A phenylalanine on a helix, flanked by glycines and charged side chains, marks this site on the HEPN AbiU2-like domain-containing protein from Acidobacteriaceae. The binder is a 125-residue nanobody. Every structure and binding outcome here is computed rather than measured.

Target sequence: MGNRKNLGKLNPIRELTEADWIRELEHIDNQLTHVLDVFNFLEELFRLSNESEIALAAFNKTPLFWNVFRACLQESMFMGLGRLCDNSSDTVNVTRVLNGAMNHPEFFSTDALGRRLAKRGLTDSLTSHLLASAWIPGSGTDFRFLKTEVSSHLRRIETIYSPIRNSYYGHRPAGIDARAMFEQTNRVELGETLDTLRQLMGGLRFFYDNGMRPRVGMRGTKALDLTPRRFLRDVVRDVAGREL

Starting nanobody: EVQLVESGGGLVQPGGSLRLSCAASGVTFSNVLMGWFRQAPGKGREFVATHSSYGNYGRTNYADSVKGRFTISRDNAGNSVYLQMNSLRAEDTAVYYCLFVRLGTSSDRPDNEYWGQGTQVTVSS

Predicted starting complex, target first:
């Protein structure tokens, strides 16, 4: 009973401890992994339906399951996107994690990094190199480049996807035009946004532990984990009883 | 077990060039720091050049004493690293150690740190 009352409030950003900040980062990273897995399942369902006659035939043998599965994945993705990109003071979200780093540059000081490295059993040569080459922010404004790199992606979620979460999947006010709302979405752009958020969270964690300046929005081959797509293909292959 | 194979050391005259190679067998990692440290007689092991990657981001670092003369590169598979050493000087004489590291995080997995056996570079007239 009493413990539940304390779970309803987060500490103000200015009062975050280093341990709280890392816990919040890990929480967001876990939520992002879930959203990425769901996104990749949806992408593979789309690809199989359009590119494999055998997979499509398998889907059409048991359509209730696959229709409900896809619908649940889609709803979970939109709910997850809304949580990741929320600006509420009541939730852990991407903006809060980034603002937490900006308000607490002392978490990333030479002394703080040195203490974390000392516990890891690395050689003195490597430890000295990591400390000497570390990016050490002088103030929270040194993180502003990360906000610049992700701002369009966060706005994309806020303007296109959050309204669908709030209206279509949440409370459905009279007169919403669901077709028009979903027509604004774009799978390729969403994939780019999710990859950018993965780069941000992973970059912040790697920076915290190792002192390497984070970078996001890099062009070129994206290092997305595509295991969910392969596992889904394996399942559909088994259901079809032959190669797709 | 990761094994590091270094090659390319030797004797060279001042102003000459050498290319060091290092291959890490048996692993491919997306988050890897690779490079070289060197140790001259009677001195500690010092940083020369590193290439680090995190996701699809790559970064090189050079000691001030070698900037502009040495170039580190990494193959596309990420398991080999090269050090092109140009305009060699007597003070570059040292044993050069290959380093391969997968740095962990407190929430993920432990560090994996490996050092090669060393290759001698001697710059002498």

Numbering runs sequentially along each chain, without an antibody scheme. That phenylalanine, target F206, meets the nanobody's CDR2 and CDR3 loops, while the framework rests against target S125 and H129. Each candidate modifies the baseline, the best design so far.

Quick sanity check on binder substitutions T50→N, V101→F and E113→F: gain, loss, or wash?

Prediction: A large loss. In the baseline, CDR2's T50 hydrogen-bonds to target H129, while in CDR3, V101 touches target L126 and E113 hydrogen-bonds to target T123. The candidate cannot be placed reliably. Disrupted hydrogen bonds may contribute, but no single substitution can be blamed.

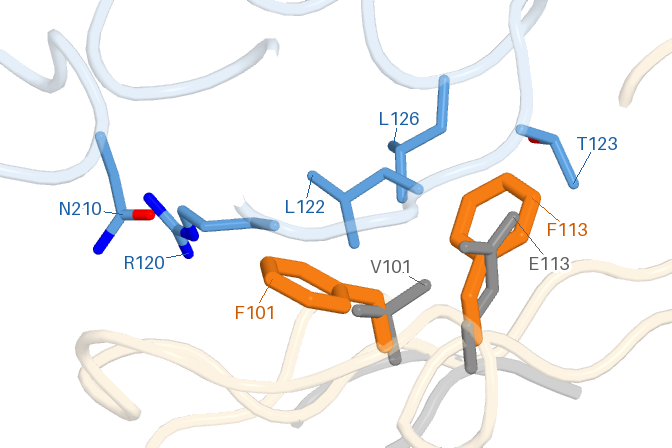
E113→F and V101→F overlaid on the baseline pose near target R120, T123 and L126, with old side chains gray, new ones orange and target residues blue. These views use one predicted model apiece and draw its polar contacts as dashes; only those that persist from model to model count as bonds in the text.

What happens to binding when CDR3 carries S107→E?

Prediction: Binding probably deteriorates. Serine touches target E26 and hydrogen-bonds to R205, whereas glutamate finds no lasting partner, perhaps because E26 repels it. Neighbouring binder S106 also loses its backbone bond to target D209.

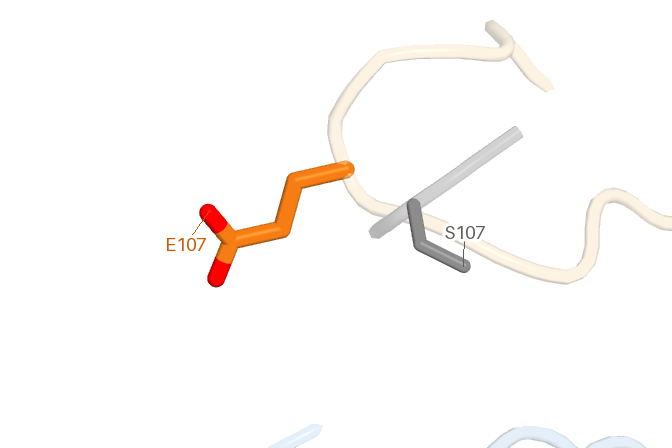
S107→E, with the old binder overlaid on the new pose and no target residue near enough to draw.

Do S52→A and N56→D in CDR2, with L99→N in CDR3, cost us anything in binding?

Prediction: Yes, a great deal. Beforehand, S52 rests against target M212, N56 skims the target loop around T221, and L99 grazes target L126. No dependable complex emerges, and these modest contacts do not explain so large a loss.

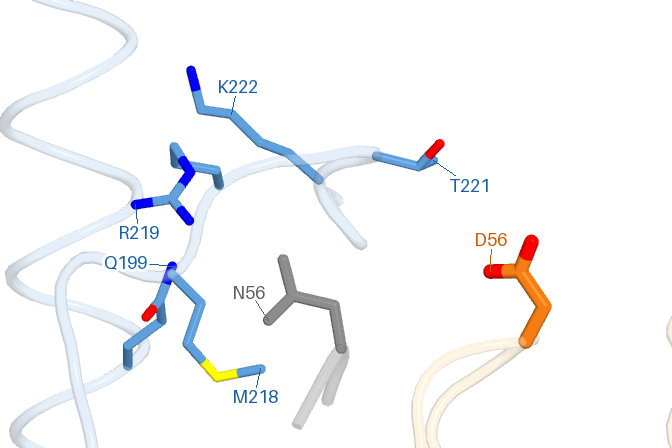
N56→D overlaid on the baseline pose near target M218, R219, T221 and K222.

How is the thermodynamic favourability of binding affected by L33→D, R59→S and L103→I, one in each CDR?

Prediction: It drops sharply. Binder L103 originally nestles among target L130, F206 and N210, while L33 and R59 both brush target M212. The new arrangement is uncertain. Placing aspartate near hydrophobic side chains could be costly, though its effect is not isolated.

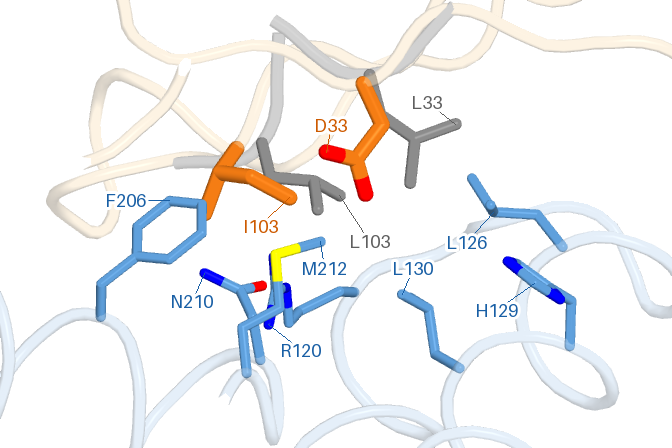
L103→I and L33→D overlaid on the baseline pose near target H129, L130, F206 and M212.

Gain, loss, or wash for N56→L in CDR2 with T105→N and S106→Y in CDR3?

Prediction: A large loss. Binder N56 makes only glancing contact, but T105 lies against target R205 and D209, and S106 hydrogen-bonds to both. Tyrosine might crowd this polar patch, although there is no trustworthy pose to confirm it.

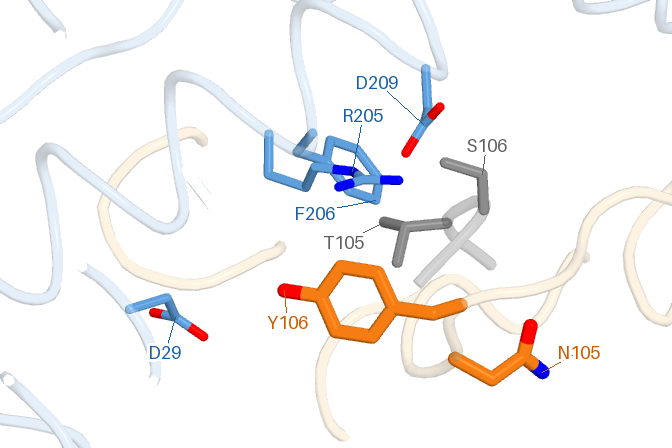
S106→Y and T105→N overlaid on the baseline pose near target R205, F206 and D209.

What becomes of binding with D111→E in CDR3?

Prediction: It probably weakens. Either acid forms a salt bridge with target R120 and touches L122. However, binder L103, S106 and S107 each lose an interaction, suggesting that the longer side chain nudges the loop. The starting design remains the baseline.

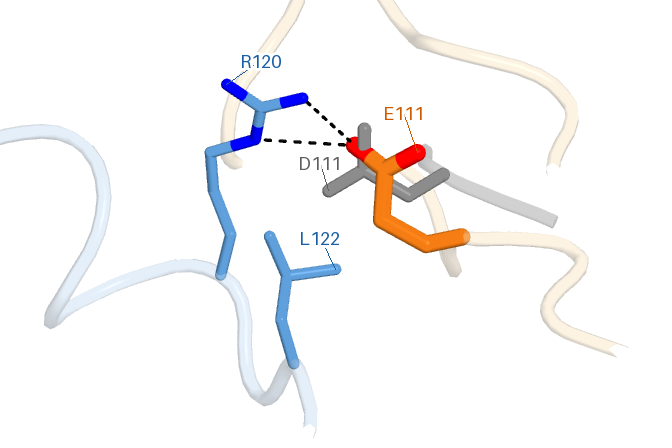
D111→E beside target R120 and L122.

Does V101→Y in CDR3 cost us any binding?

Prediction: No, it gains binding. Valine reaches only target L126, whereas tyrosine spans L122, L126 and L130 and hydrogen-bonds to R120. A ring with a polar tip seems to suit this leucine patch edged by arginine, even though binder D111 loses its salt bridge and S107 its bond to target R205. Y101 joins the baseline.

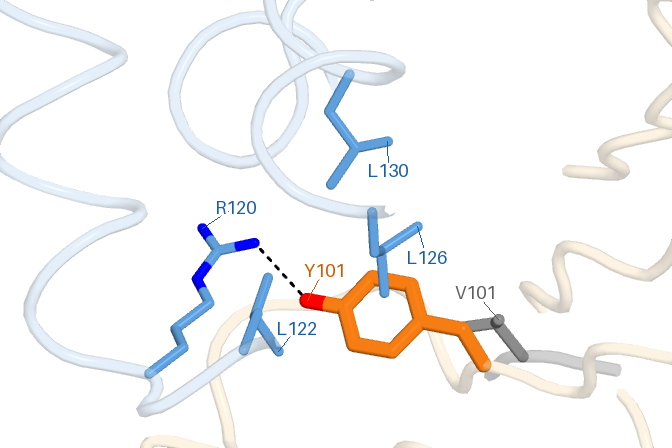
V101→Y among target R120, L122, L126 and L130.

How does the favourability of binding respond to G104→P in CDR3?

Prediction: It goes up. In the current baseline, glycine only skims the surface. Proline sits against target R120 and N210 and makes a backbone hydrogen bond to N210. Its ring adds contact and may also stiffen the loop in a useful shape. P104 is carried forward.

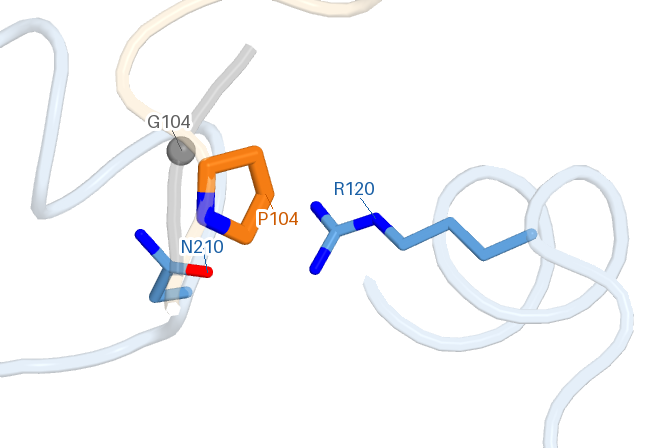
G104→P beside target R120 and N210.

Quick check on D111→S in CDR3: gain, loss, or wash?

Prediction: A wash. The aspartate's salt bridge to target R120 is already gone, so there is apparently little to lose. Serine merely grazes target R120 and L122, and the baseline stands.

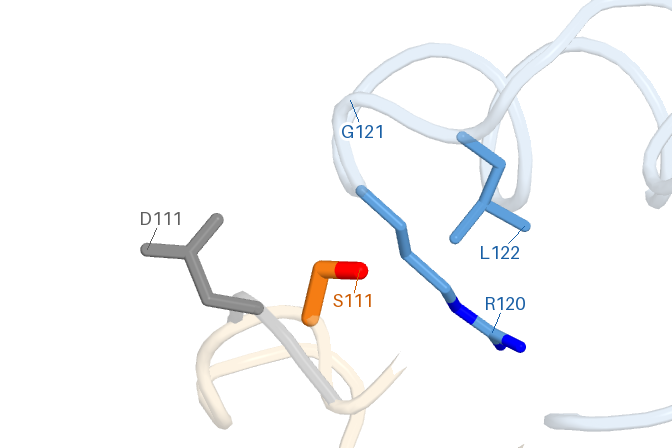
D111→S near target R120, G121 and L122.

What happens to binding when CDR3 carries T105→D?

Prediction: It probably stays level. Threonine leans on target F206, while aspartate makes only faint contact with R205 and D209. That threonine contact appears dispensable, and the substitution is not kept.

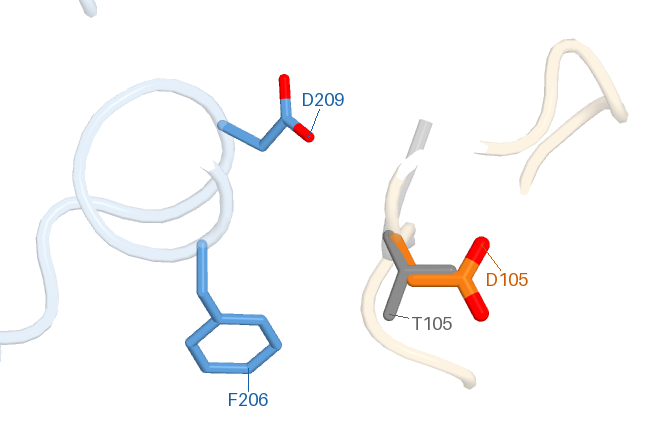
T105→D near target F206 and D209.

Is there a binding cost to L103→M, S106→G and D111→S, all in CDR3?

Prediction: No, binding improves. Methionine retains leucine's contacts with target F206 and N210. Glycine makes a backbone hydrogen bond to target D209, which serine only brushes in the baseline, and binder S111 remains marginal. Since D111→S alone is neutral, the gain plausibly involves the other substitutions, whose effects cannot be separated. All three enter the baseline.

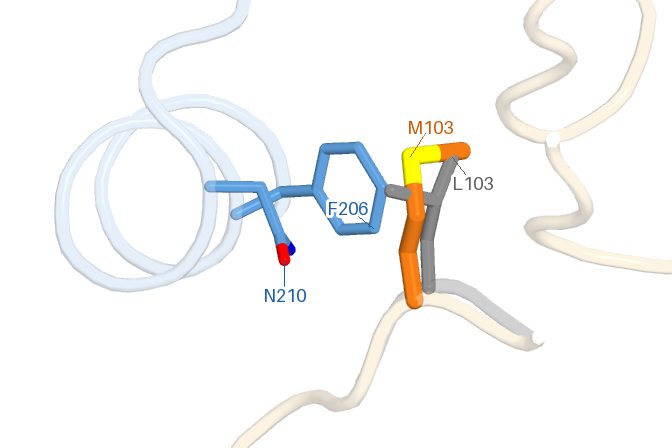
L103→M beside target F206 and N210.

How is binding favourability affected by Y54→M in CDR2 with T105→Q and G106→Q in CDR3?

Prediction: It goes down. Tyrosine hydrogen-bonds to the backbone of target G202 and G203 and lies against F206 and M212. Methionine, lacking both ring and hydroxyl, keeps only F206. Neither glutamine engages firmly, and the bond to target D209 disappears, so either loop could be responsible.

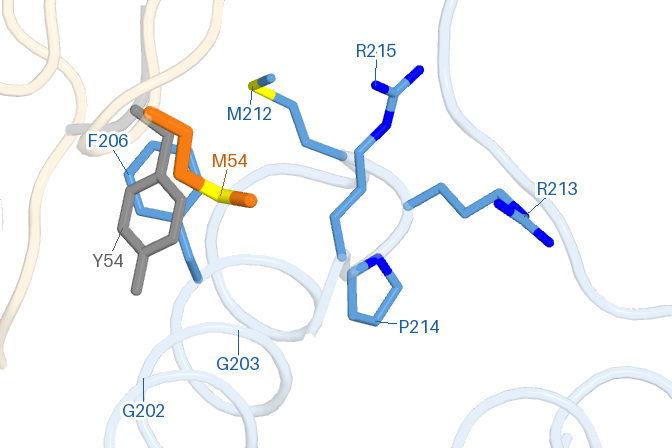
Y54→M near target G202, G203, F206 and M212.

Is N56→G in CDR2 a gain, a loss, or a wash?

Prediction: A wash. Asparagine now hydrogen-bonds to the backbone of target G220 and touches T221, while glycine holds neither. Perhaps these contacts offer little advantage over contact with water. The baseline keeps N56.

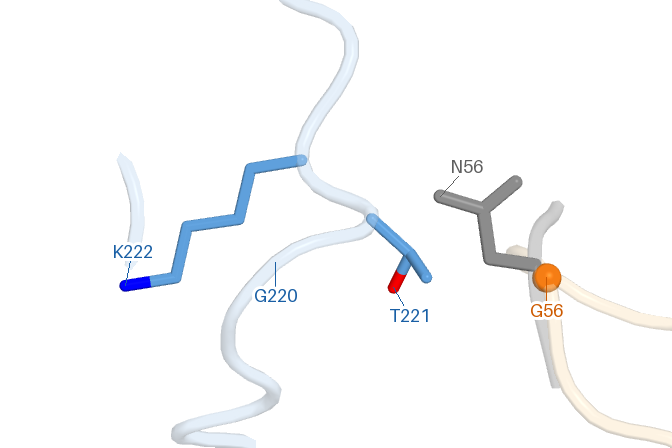
N56→G near target G220, T221 and K222.

What does M103→F in CDR3 do to binding?

Prediction: Binding probably stays level. Phenylalanine preserves the contacts with target F206 and N210 and adds L130, while binder S52 parts from target M212. These changes may offset each other, and M103 stays.

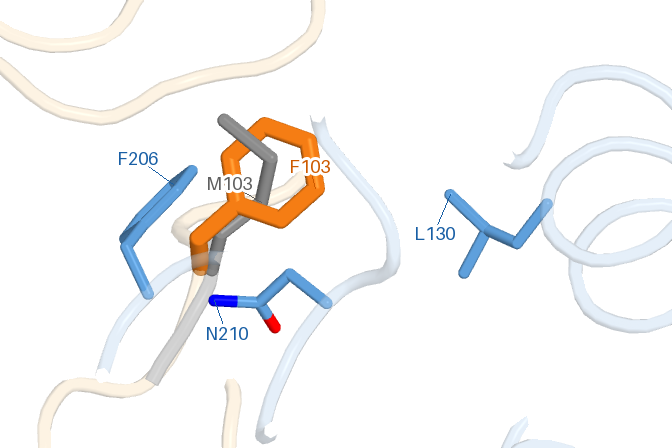
M103→F among target L130, F206 and N210.

Does Y101→W in CDR3 cost us anything?

Prediction: Yes, much of the binding is lost. Tyrosine covers the target's leucine patch and bonds to R120, but tryptophan yields no convincing placement. Since the smaller valine is tolerated, the double ring may be too bulky, besides lacking tyrosine's hydroxyl.

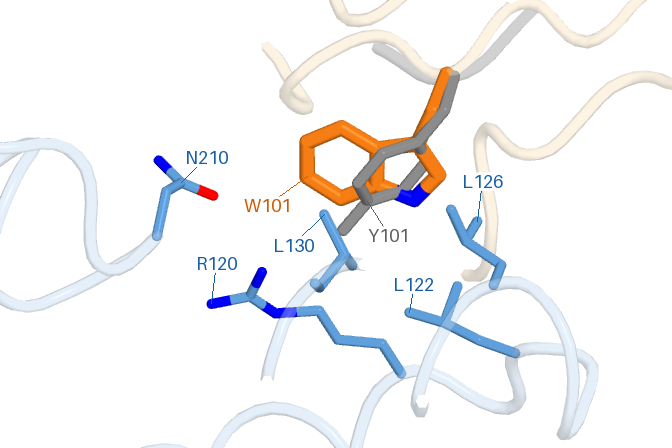
Y101→W overlaid on the baseline pose near target R120, L122, L126 and L130.

How does G106→R in CDR3 affect the thermodynamic favourability of binding?

Prediction: It is essentially unaffected. The backbone bond to target D209 goes, and arginine approaches the similarly charged target R205. Binder T105 regains contact with target F206, but the contacts do not fully explain this tolerance. The baseline retains glycine.

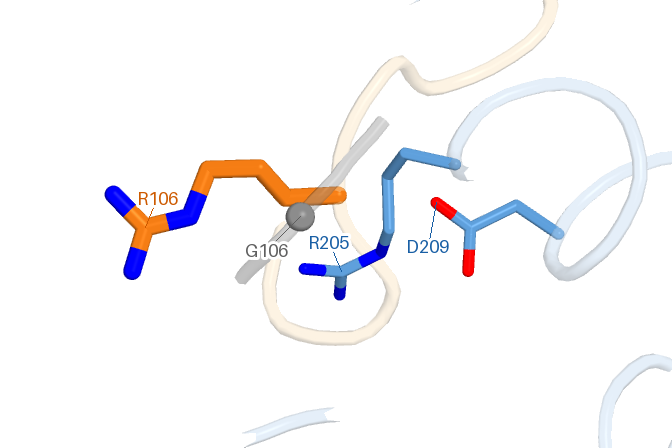
G106→R near target R205 and D209.

Sanity check on T50→K in CDR2 with P104→Y and G106→W in CDR3: gain, loss, or wash?

Prediction: A large loss. Lysine preserves threonine's bond to target H129. Tyrosine abandons proline's partners, target R120 and N210, for R205 and D209, while tryptophan trades the D209 bond for contact with target E26 and R205. The nanobody shifts, possibly to accommodate the added bulk, and its Y57 leaves target M212 and R215.

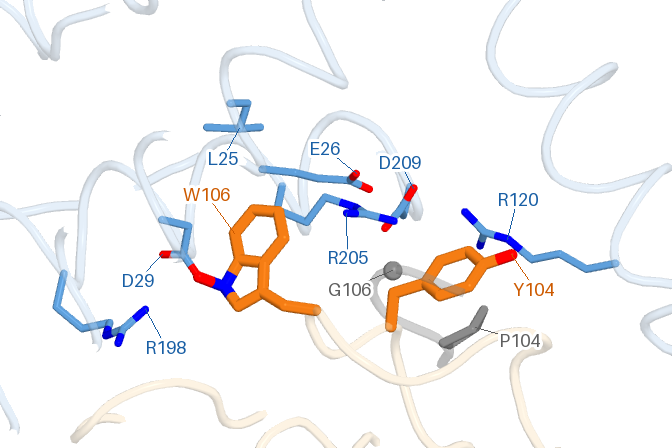
P104→Y and G106→W near target E26, R120, R205 and D209.

The best design overall carries V101→Y, L103→M, G104→P, S106→G and D111→S. It is predicted to bind far better than the start, with a confidently modelled interface.

Final nanobody: EVQLVESGGGLVQPGGSLRLSCAASGVTFSNVLMGWFRQAPGKGREFVATHSSYGNYGRTNYADSVKGRFTISRDNAGNSVYLQMNSLRAEDTAVYYCLFYRMPTGSDRPSNEYWGQGTQVTVSS

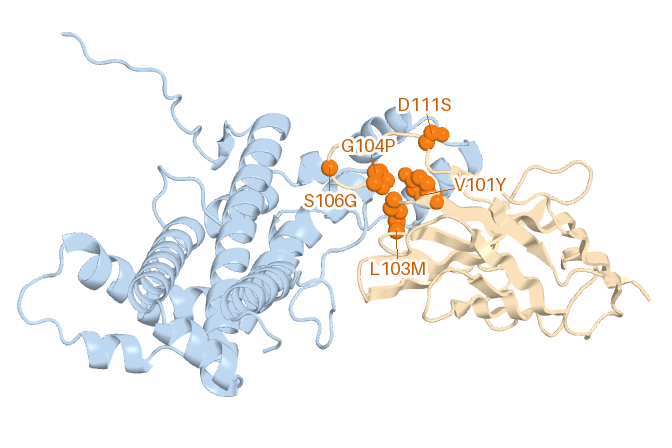
The final complex, with the target pale blue, the binder pale orange and side chains that differ from the start as orange spheres.

Against this target, the predictions favour tyrosine at binder position 101, covering target L122, L126 and L130 while bonding to R120, and proline at 104, against target R120 and N210. Binder position 103 suits a hydrophobic side chain beside target F206, with methionine and phenylalanine about equal. Glycine at 106 offers its backbone to target D209, although arginine is tolerated.

Around these, the modelled interface retains hydrogen bonds from binder Y54 to target G202 and G203, from T50 to target H129, and from E113 to target T123, though none of those positions is tested alone. Binder positions 56, 105 and 111 each accept some change. The predictions argue against tryptophan at 101, glutamate at 107 or 111 in the starting design, and combinations that load positions 104 and 106 with large aromatic rings.